Client: The target is a putative lipoprotein from Enterobacteriaceae, possibly one domain of it.

Target sequence: MPFLQHSVVANQLTLLKYNAGLADPQIQAKGDTLYVTGEQVKYRDSREGIIRANRIVMNDLPDGIKTIRITGKSP

Starting binder, a nanobody numbered sequentially along the chain shown: EVQLVESGGGLVQAGGSLRLSCAASGSIGDVLVSGWYRQAPGKQRVVVASIDIFGKTKYSNSVKGRFTISRDNAKNTVYLQMNSLKPEDTAVYYCWLLIEDGPSYWGQGTQVTVSS

In silico complex, binder last:
């Protein structure tokens, strides 16, 4: 299983939690796709969290990633 | 299935201006956020500007006050007006977007070169 384990990913997970409002956030690289998952617990409109999550990972995207998929809806 | 085409890049002297355009193919529904990132040789990519579905814009500190992002929803096109260009702005500029309920997409890039 490929995954990102560096200070970059730790910082992204912190931002996903506190800025994007994702509980239990995870970032996984599979092939050329970066998957960001978590449960939206901060924003009533989950689109706000998805937009923030995209911005967070776009700022520090690993080489070779061609697609980002974000799951961050309310329970 | 979504194709993004950047245009407007080129060679310009320091202090000059360029306007980049990014047109999305076909009808793709609502764009949650779109923007521009750039990558210079040997450097990591840096997101320079974005605009979201709520109209909120964000800029990197290095371009604030000089670059302006805007969007024409009727044309599925996003623009980056780049003023007061510096040699440090030299990079390949890529547009990107995220559609509702879909993945993100980005284009092939357009070269911007700022000579002193």
């Amino acid at each position: 299983m490929p995954f990102l384990q560096h200070s970059v990913v730790a910082n992204q997970l912190t931002l996903l939690k506190y800025n994007a409002g994702l509980a239990d956030p995870q970032i996984q690289a599979k092939g050329d796709t970066l998957y960001v998952t978590g449960e939206q617990v901060k924003y009533r409109d989950s689109r706000e969290g998805i937009i923030r999550a995209n911005r967070i990972v776009m700022n520090d995207l690993p080489d070779g990633i061609k697609t980002i998929r974000i799951t961050g809806k309310s329970p | 299935e979504v194709q993004l085409v950047e245009s407007g890049g080129g060679l310009v002297q320091a202090g000059g201006s360029l306007r980049l355009s990014c047109a999305a193919s076909g009808s793709i529904g609502d764009v949650l956020v779109s923007g521009w990132y750039r990558q210079a040789p040997g450097k990591q990519r840096v997101v320079v500007a974005s605009i979201d579905i709520f109209g909120k814009t964000k800029y990197s500190n290095s371009v604030k006050g000089r670059f302006t992002i805007s969007r024409d929803n009727a044309k599925n096109t996003v623009y980056l007006q780049m003023n007061s260009l510096k040699p440090e702005d030299t990079a390949v500029y890529y547009c990107w977007l995220l559609i509702e309920d879909g993945p993100s997409y980005w284009g092939q890039g357009t070269q911007v070169t700022v000579s002193s």

The structures and binding effects discussed here are computed, plausible perhaps, but not measured.

Relative to the reference, which for now is the starting binder, would S50E be expected to raise or lower binding to the target?

Consultant: Lower it, most likely. Position 50 is in CDR2, where the binder's S50 hydrogen-bonds to R55 on a target helix. E50 replaces that with a salt bridge to the same arginine, and elsewhere Q44, L98 and E100 pick up new contacts. But the binder's R45 loses its packing on target L61, V47 its packing on M58, and D52 its packing on I51. The new charge pair may simply not repay those losses. The reference keeps S50.

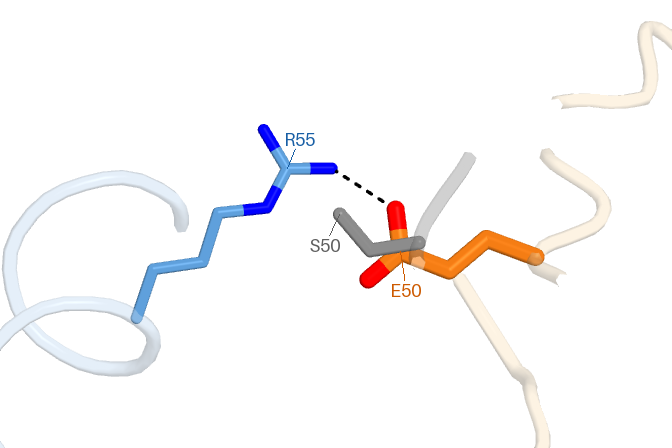
S50E in close-up, with the old side chain in gray, the new one in orange and target residue R55 in blue. Throughout, dashed lines are the polar contacts of just the one model drawn; the description keeps to bonds found in a majority of the models.

Client: Tell me whether L32D affects how the binder binds the target.

Consultant: It seems to: binding weakens, by a large margin in the prediction. L32 is in CDR1 and packs against R47, I50 and I51 on the target helices. With D32 the model can't place the interface with confidence, so there are no new contacts to interpret. A plausible reason is that a small, negatively charged side chain can't replace leucine's greasy contact with two isoleucines. L32 stays in the reference.

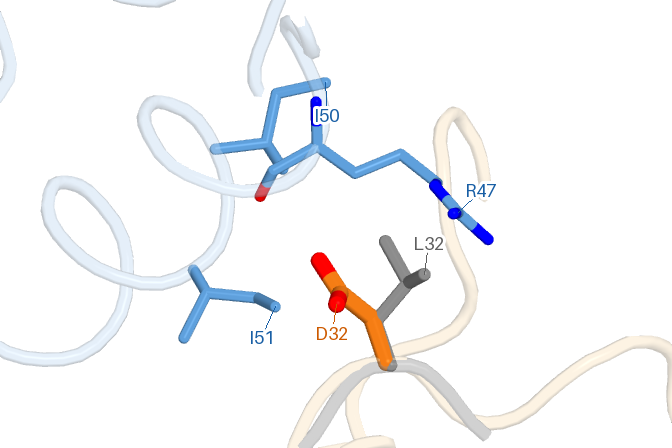
L32D laid onto the earlier design's pose, with target residues R47, I50 and I51.

Client: Is L32Q deleterious to binding of the target?

Consultant: Yes, severely so by prediction. The same leucine contacts are at stake, and again the modelled interface is too uncertain to read. Q32 is uncharged and closer to leucine in size than aspartate is, so negative charge can't be the whole problem. Polarity in a hydrophobic spot is the likelier common thread. The reference is unchanged.

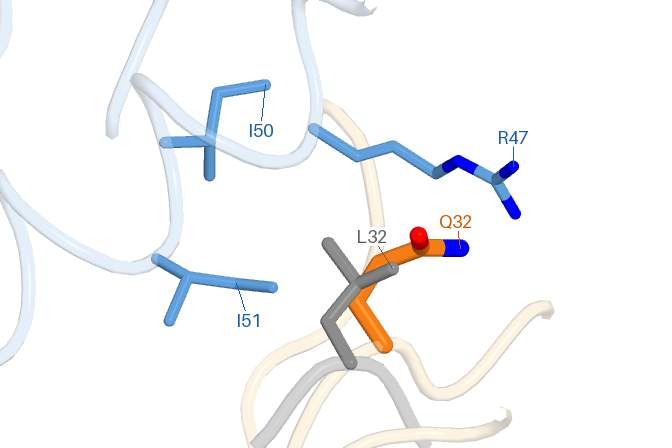
L32Q in close-up, with target residues R47, I50 and I51.

Client: Could I trouble you to assess whether L32R turns this binder into a better or a worse binder?

Consultant: A much worse binder, as predicted. R32 is long and positively charged, and it too leaves the model without a trustworthy arrangement. The target's R47, which L32 packs against, is also positive, so repulsion may add to the loss of greasy contact. Negative, neutral and positive polar side chains have now all been tried here, and leucine remains in the reference.

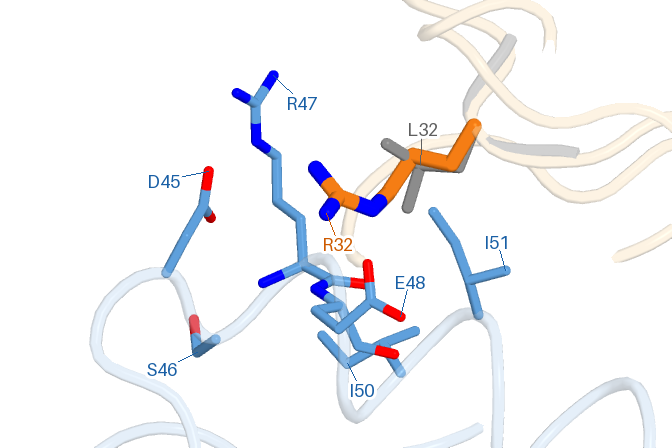
L32R laid onto the earlier design's pose, with target residues D45, S46, R47, E48, I50 and I51.

Client: Is the I53N variant predicted to be the better binder here?

Consultant: No, predicted worse. I53 is in CDR2 at the edge of the interface, making only slight contact with target R47 and I51. N53 touches the same two residues just as lightly, and the binder's V47 even gains a hydrogen bond from its backbone to N59. The contacts therefore don't explain the drop. I53 is retained.

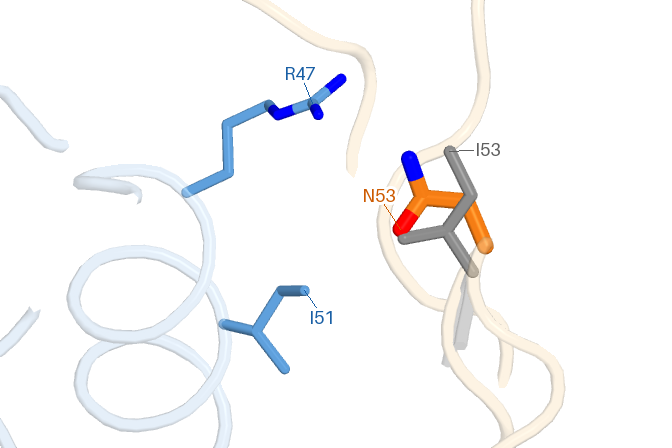
I53N in close-up, with target residues R47 and I51.

Client: I'm worried F54V might wreck binding. Should I be?

Consultant: Yes, binding is predicted to worsen, though less drastically than with the edits at L32. F54, also in CDR2, lays its aromatic ring against the target's I51. V54 is still hydrophobic but much smaller, and its modelled position is uncertain. The likely reason is lost contact area, since valine can't cover as much of the isoleucine as phenylalanine does. F54 stays in the reference.

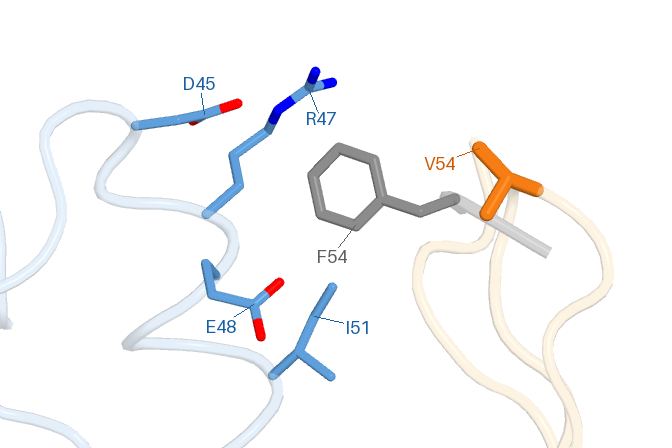
F54V in close-up, with target residues D45, R47, E48 and I51.

Client: Back to position 53. Relative to the reference, would I53T be expected to raise or lower binding to the target?

Consultant: Neither; it would likely leave binding about unchanged. T53 grazes R47 and I51 much as I53 does. Threonine is smaller and more polar than isoleucine, so this edge position seems to tolerate some polarity, even though asparagine is predicted to cost binding. The contacts don't show why those two differ. With no gain, the reference keeps I53.

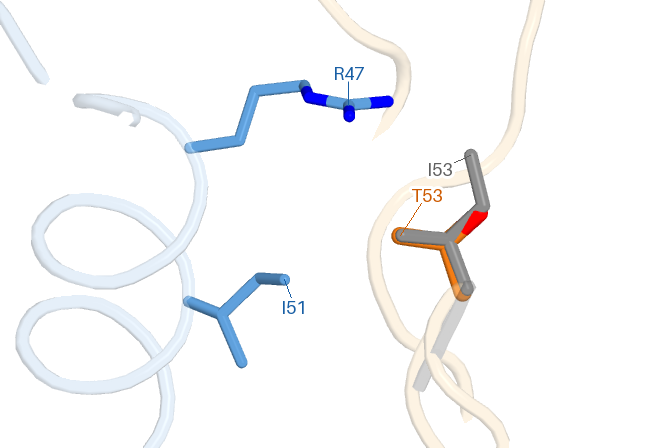
I53T in close-up, with target residues R47 and I51.

Client: Tell me whether V33K affects how the binder binds the target.

Consultant: It seems to: predicted binding weakens. V33, next to L32 in CDR1, packs on the target's I51. K33 has no confidently modelled contacts. Lysine's positive charge is a poor match for an isoleucine, which probably explains the loss. V33 remains.

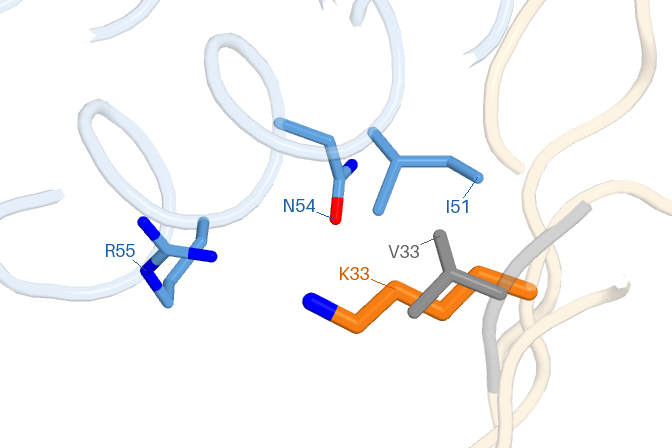
V33K in close-up, with target residues I51, N54 and R55.

Client: Is K56D deleterious to binding of the target?

Consultant: No; it is predicted to be advantageous. K56, in CDR2, forms a salt bridge with target E48 but also sits near R52, which carries the same positive charge. D56 gives up the salt bridge and removes that clash of charges. Its backbone hydrogen-bonds to R55, and the neighbouring D52 now packs on R55 as well. A negative side chain probably suits this arginine-bearing stretch of helix better than a positive one. K56D is carried forward, and the reference now has D56.

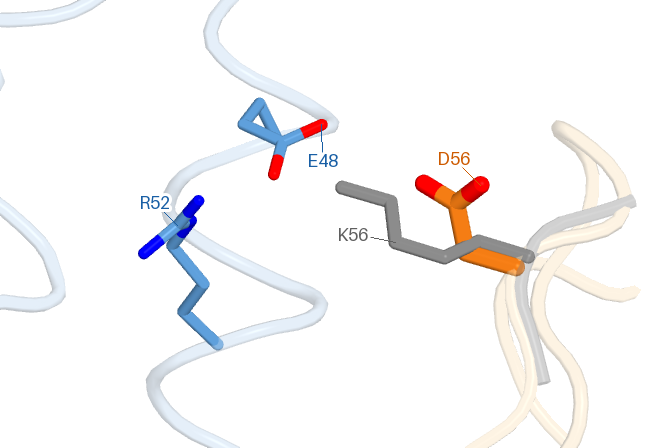
K56D in close-up, with target residues E48 and R52.

Client: On that new reference, could I trouble you to assess whether K58R turns this binder into a better or a worse binder?

Consultant: Neither; it stays comparable in the prediction. K58, near the end of CDR2, packs along the target's R55, and R58 does the same despite the like charges. R45 gains a hydrogen bond to the backbone of P62, while S50 and D52 lose their contacts with R55. Those shifts may roughly offset each other, and the edit itself swaps one long, positive side chain for another. The reference keeps K58.

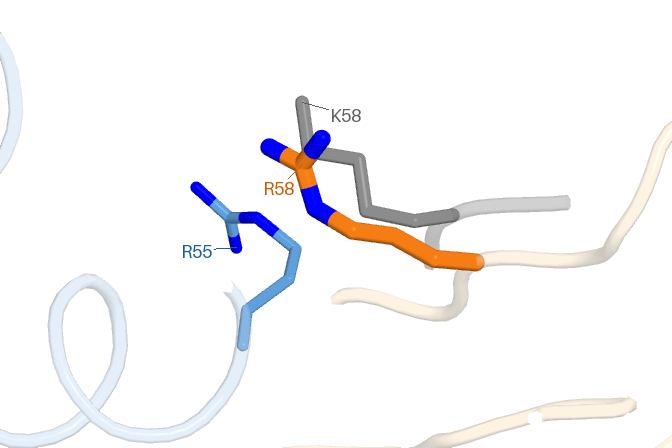
K58R in close-up on the D56 design, with target residue R55.

Client: Is the S104R variant predicted to be the better binder here?

Consultant: No, predicted worse. S104, in CDR3, bonds to the target strand at I68 through both its backbone and its side chain. R104 instead hydrogen-bonds to N54 and packs on M58 and I68. Both hydrogen bonds to I68 are gone, and V33, S50 and D52 lose contacts with the helix. Arginine is far bulkier than serine, so it may disturb a close fit here. S104 stays.

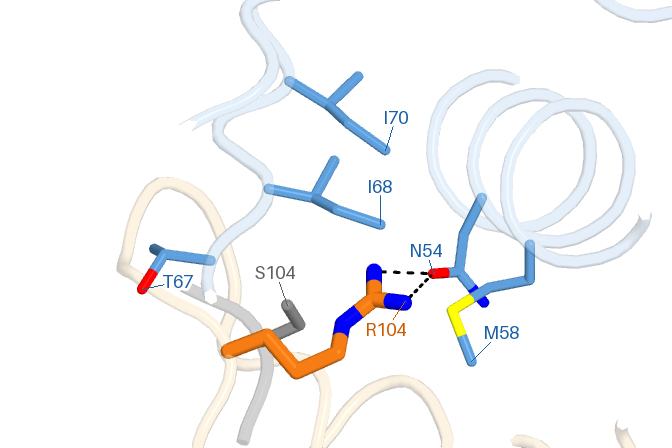
S104R in close-up, with target residues N54, M58, T67, I68 and I70.

Client: I'm worried V33L might wreck binding. Should I be?

Consultant: No, it should enhance it, according to the prediction. In the current reference V33 packs on target I51 and N54; L33 keeps both and reaches R55 too. L98 also gains packing on I50, and S104 a hydrogen bond to N54, though L32, D52 and S104 each give up one contact elsewhere. Leucine's extra bulk, still fully hydrophobic, is the likely benefit, in contrast to the charged lysine tried here. V33L is carried forward, so the reference now has L33 and D56.

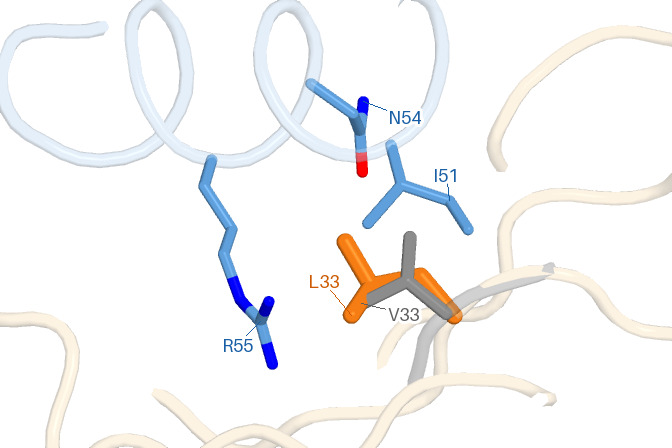
V33L in close-up, with target residues I51, N54 and R55.

Client: Relative to this reference, would S50G be expected to raise or lower binding to the target?

Consultant: Lower it, most likely, and by a lot. S50 hydrogen-bonds to the target's R55; G50, with no side chain, can't, and it only grazes that arginine. D56 also loses its backbone hydrogen bond to R55, and S104 its packing on I68. The missing hydroxyl is a likely contributor, and glycine's flexibility may add to the harm. S50 is kept.

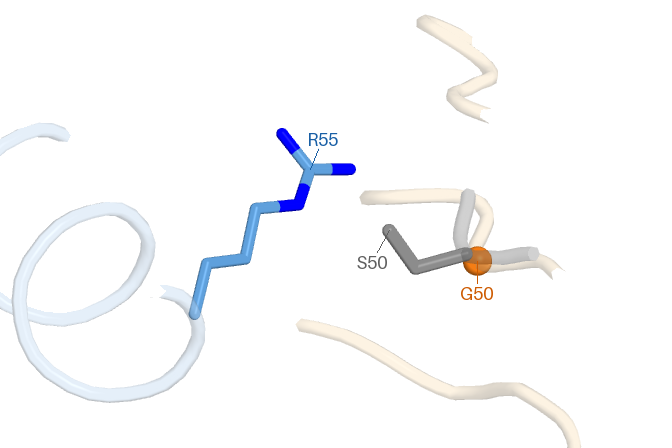
S50G in close-up, with target residue R55.

Client: Now that L33 is in place, tell me whether K58R affects how the binder binds the target.

Consultant: It doesn't appear to, by prediction. R58 still packs on target R55, as K58 does, and this time no other contacts shift. The result matches the earlier one, which fits the idea that either long, positive side chain serves here. K58 stays in the reference.

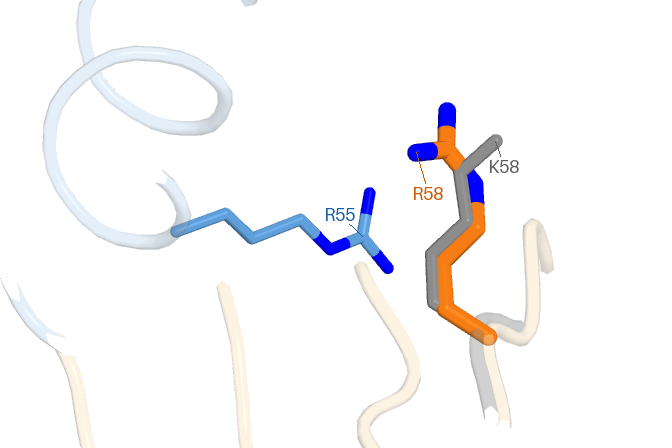
K58R in close-up on the L33 and D56 design, with target residue R55.

Client: Is P103V deleterious to binding of the target?

Consultant: No; it is predicted to be advantageous. P103, in CDR3, packs on T67 and R69 of the target strand. V103 keeps only the R69 contact, yet its neighbours gain: G102 forms a backbone-to-backbone hydrogen bond with I70, and the backbone of S104 bonds to T67. E100 loses its packing on R47. Proline's ring restricts the backbone, so valine may let this loop settle better along the strand. P103V is carried forward, joining L33 and D56.

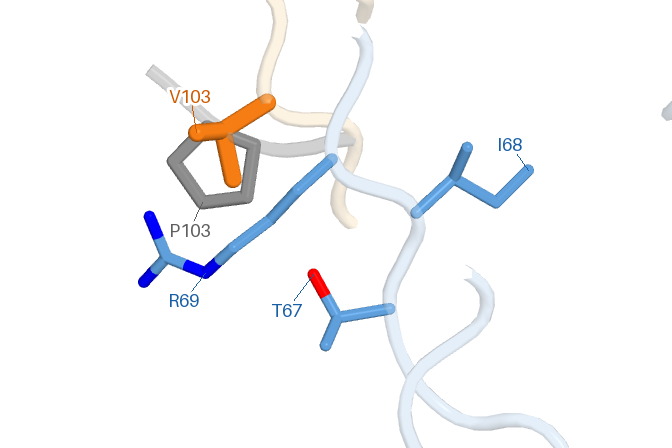
P103V in close-up, with target residues T67, I68 and R69.

Client: Could I trouble you to assess whether L98Q turns this binder into a better or a worse binder?

Consultant: A worse binder, as predicted. L98, in CDR3, packs on target I50, I51 and N54. Q98 keeps I50 and N54 and adds a hydrogen bond to the backbone of I50, but loses I51. One polar contact probably doesn't make up for weaker hydrophobic packing between the isoleucines. L98 stays.

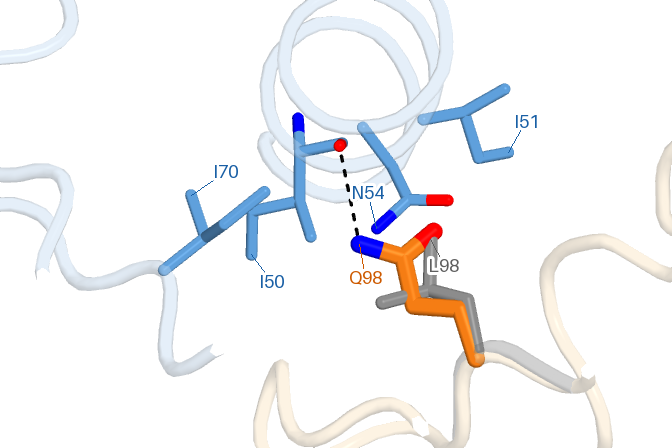
L98Q in close-up, with target residues I50, I51, N54 and I70.

Client: Which design is the overall best, then?

Consultant: The reference as it now stands: the starting binder with V33L+K56D+P103V. It is predicted to bind far better than the start.

Final binder: EVQLVESGGGLVQAGGSLRLSCAASGSIGDVLLSGWYRQAPGKQRVVVASIDIFGDTKYSNSVKGRFTISRDNAKNTVYLQMNSLKPEDTAVYYCWLLIEDGVSYWGQGTQVTVSS

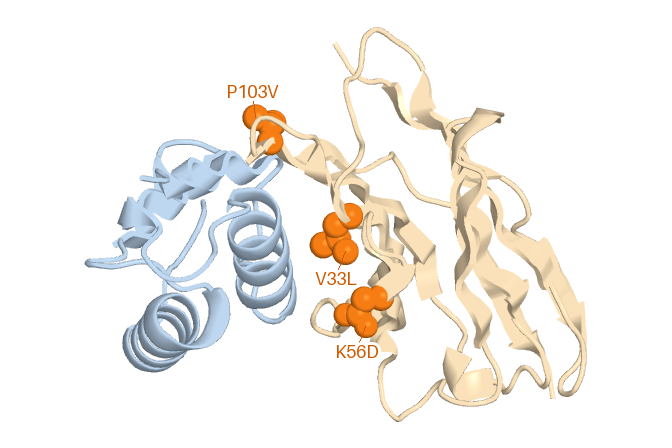
The whole final complex, with the target in pale blue, the binder in pale orange and the side chains that differ from the start as orange spheres.

Client: So what does this target want from a binder?

Consultant: The predictions favor greasy side chains over the helix around I50 and I51. Leucine is preferred at 32, 33 and 98, and phenylalanine at 54. Every polar or charged replacement tried at 32, 33 or 98 is predicted to hurt, as is trimming F54 to valine.

Around R55, they favor a small hydroxyl at 50, aspartate at 56, and either lysine or arginine at 58. A salt bridge isn't automatically a gain: E50 makes one with R55 and still ranks worse.

Along the strand from T67 to I70, they favor valine over proline at 103 and a compact serine at 104, where backbone hydrogen bonds do much of the work. Avoid a bulky arginine at 104.

Position 53 is less clear, since threonine is tolerated and asparagine is not, for no visible reason. Y37, W96 and W106 also contact the target in the final model, W106 most broadly, but no replacement was tried there, so their importance is untested.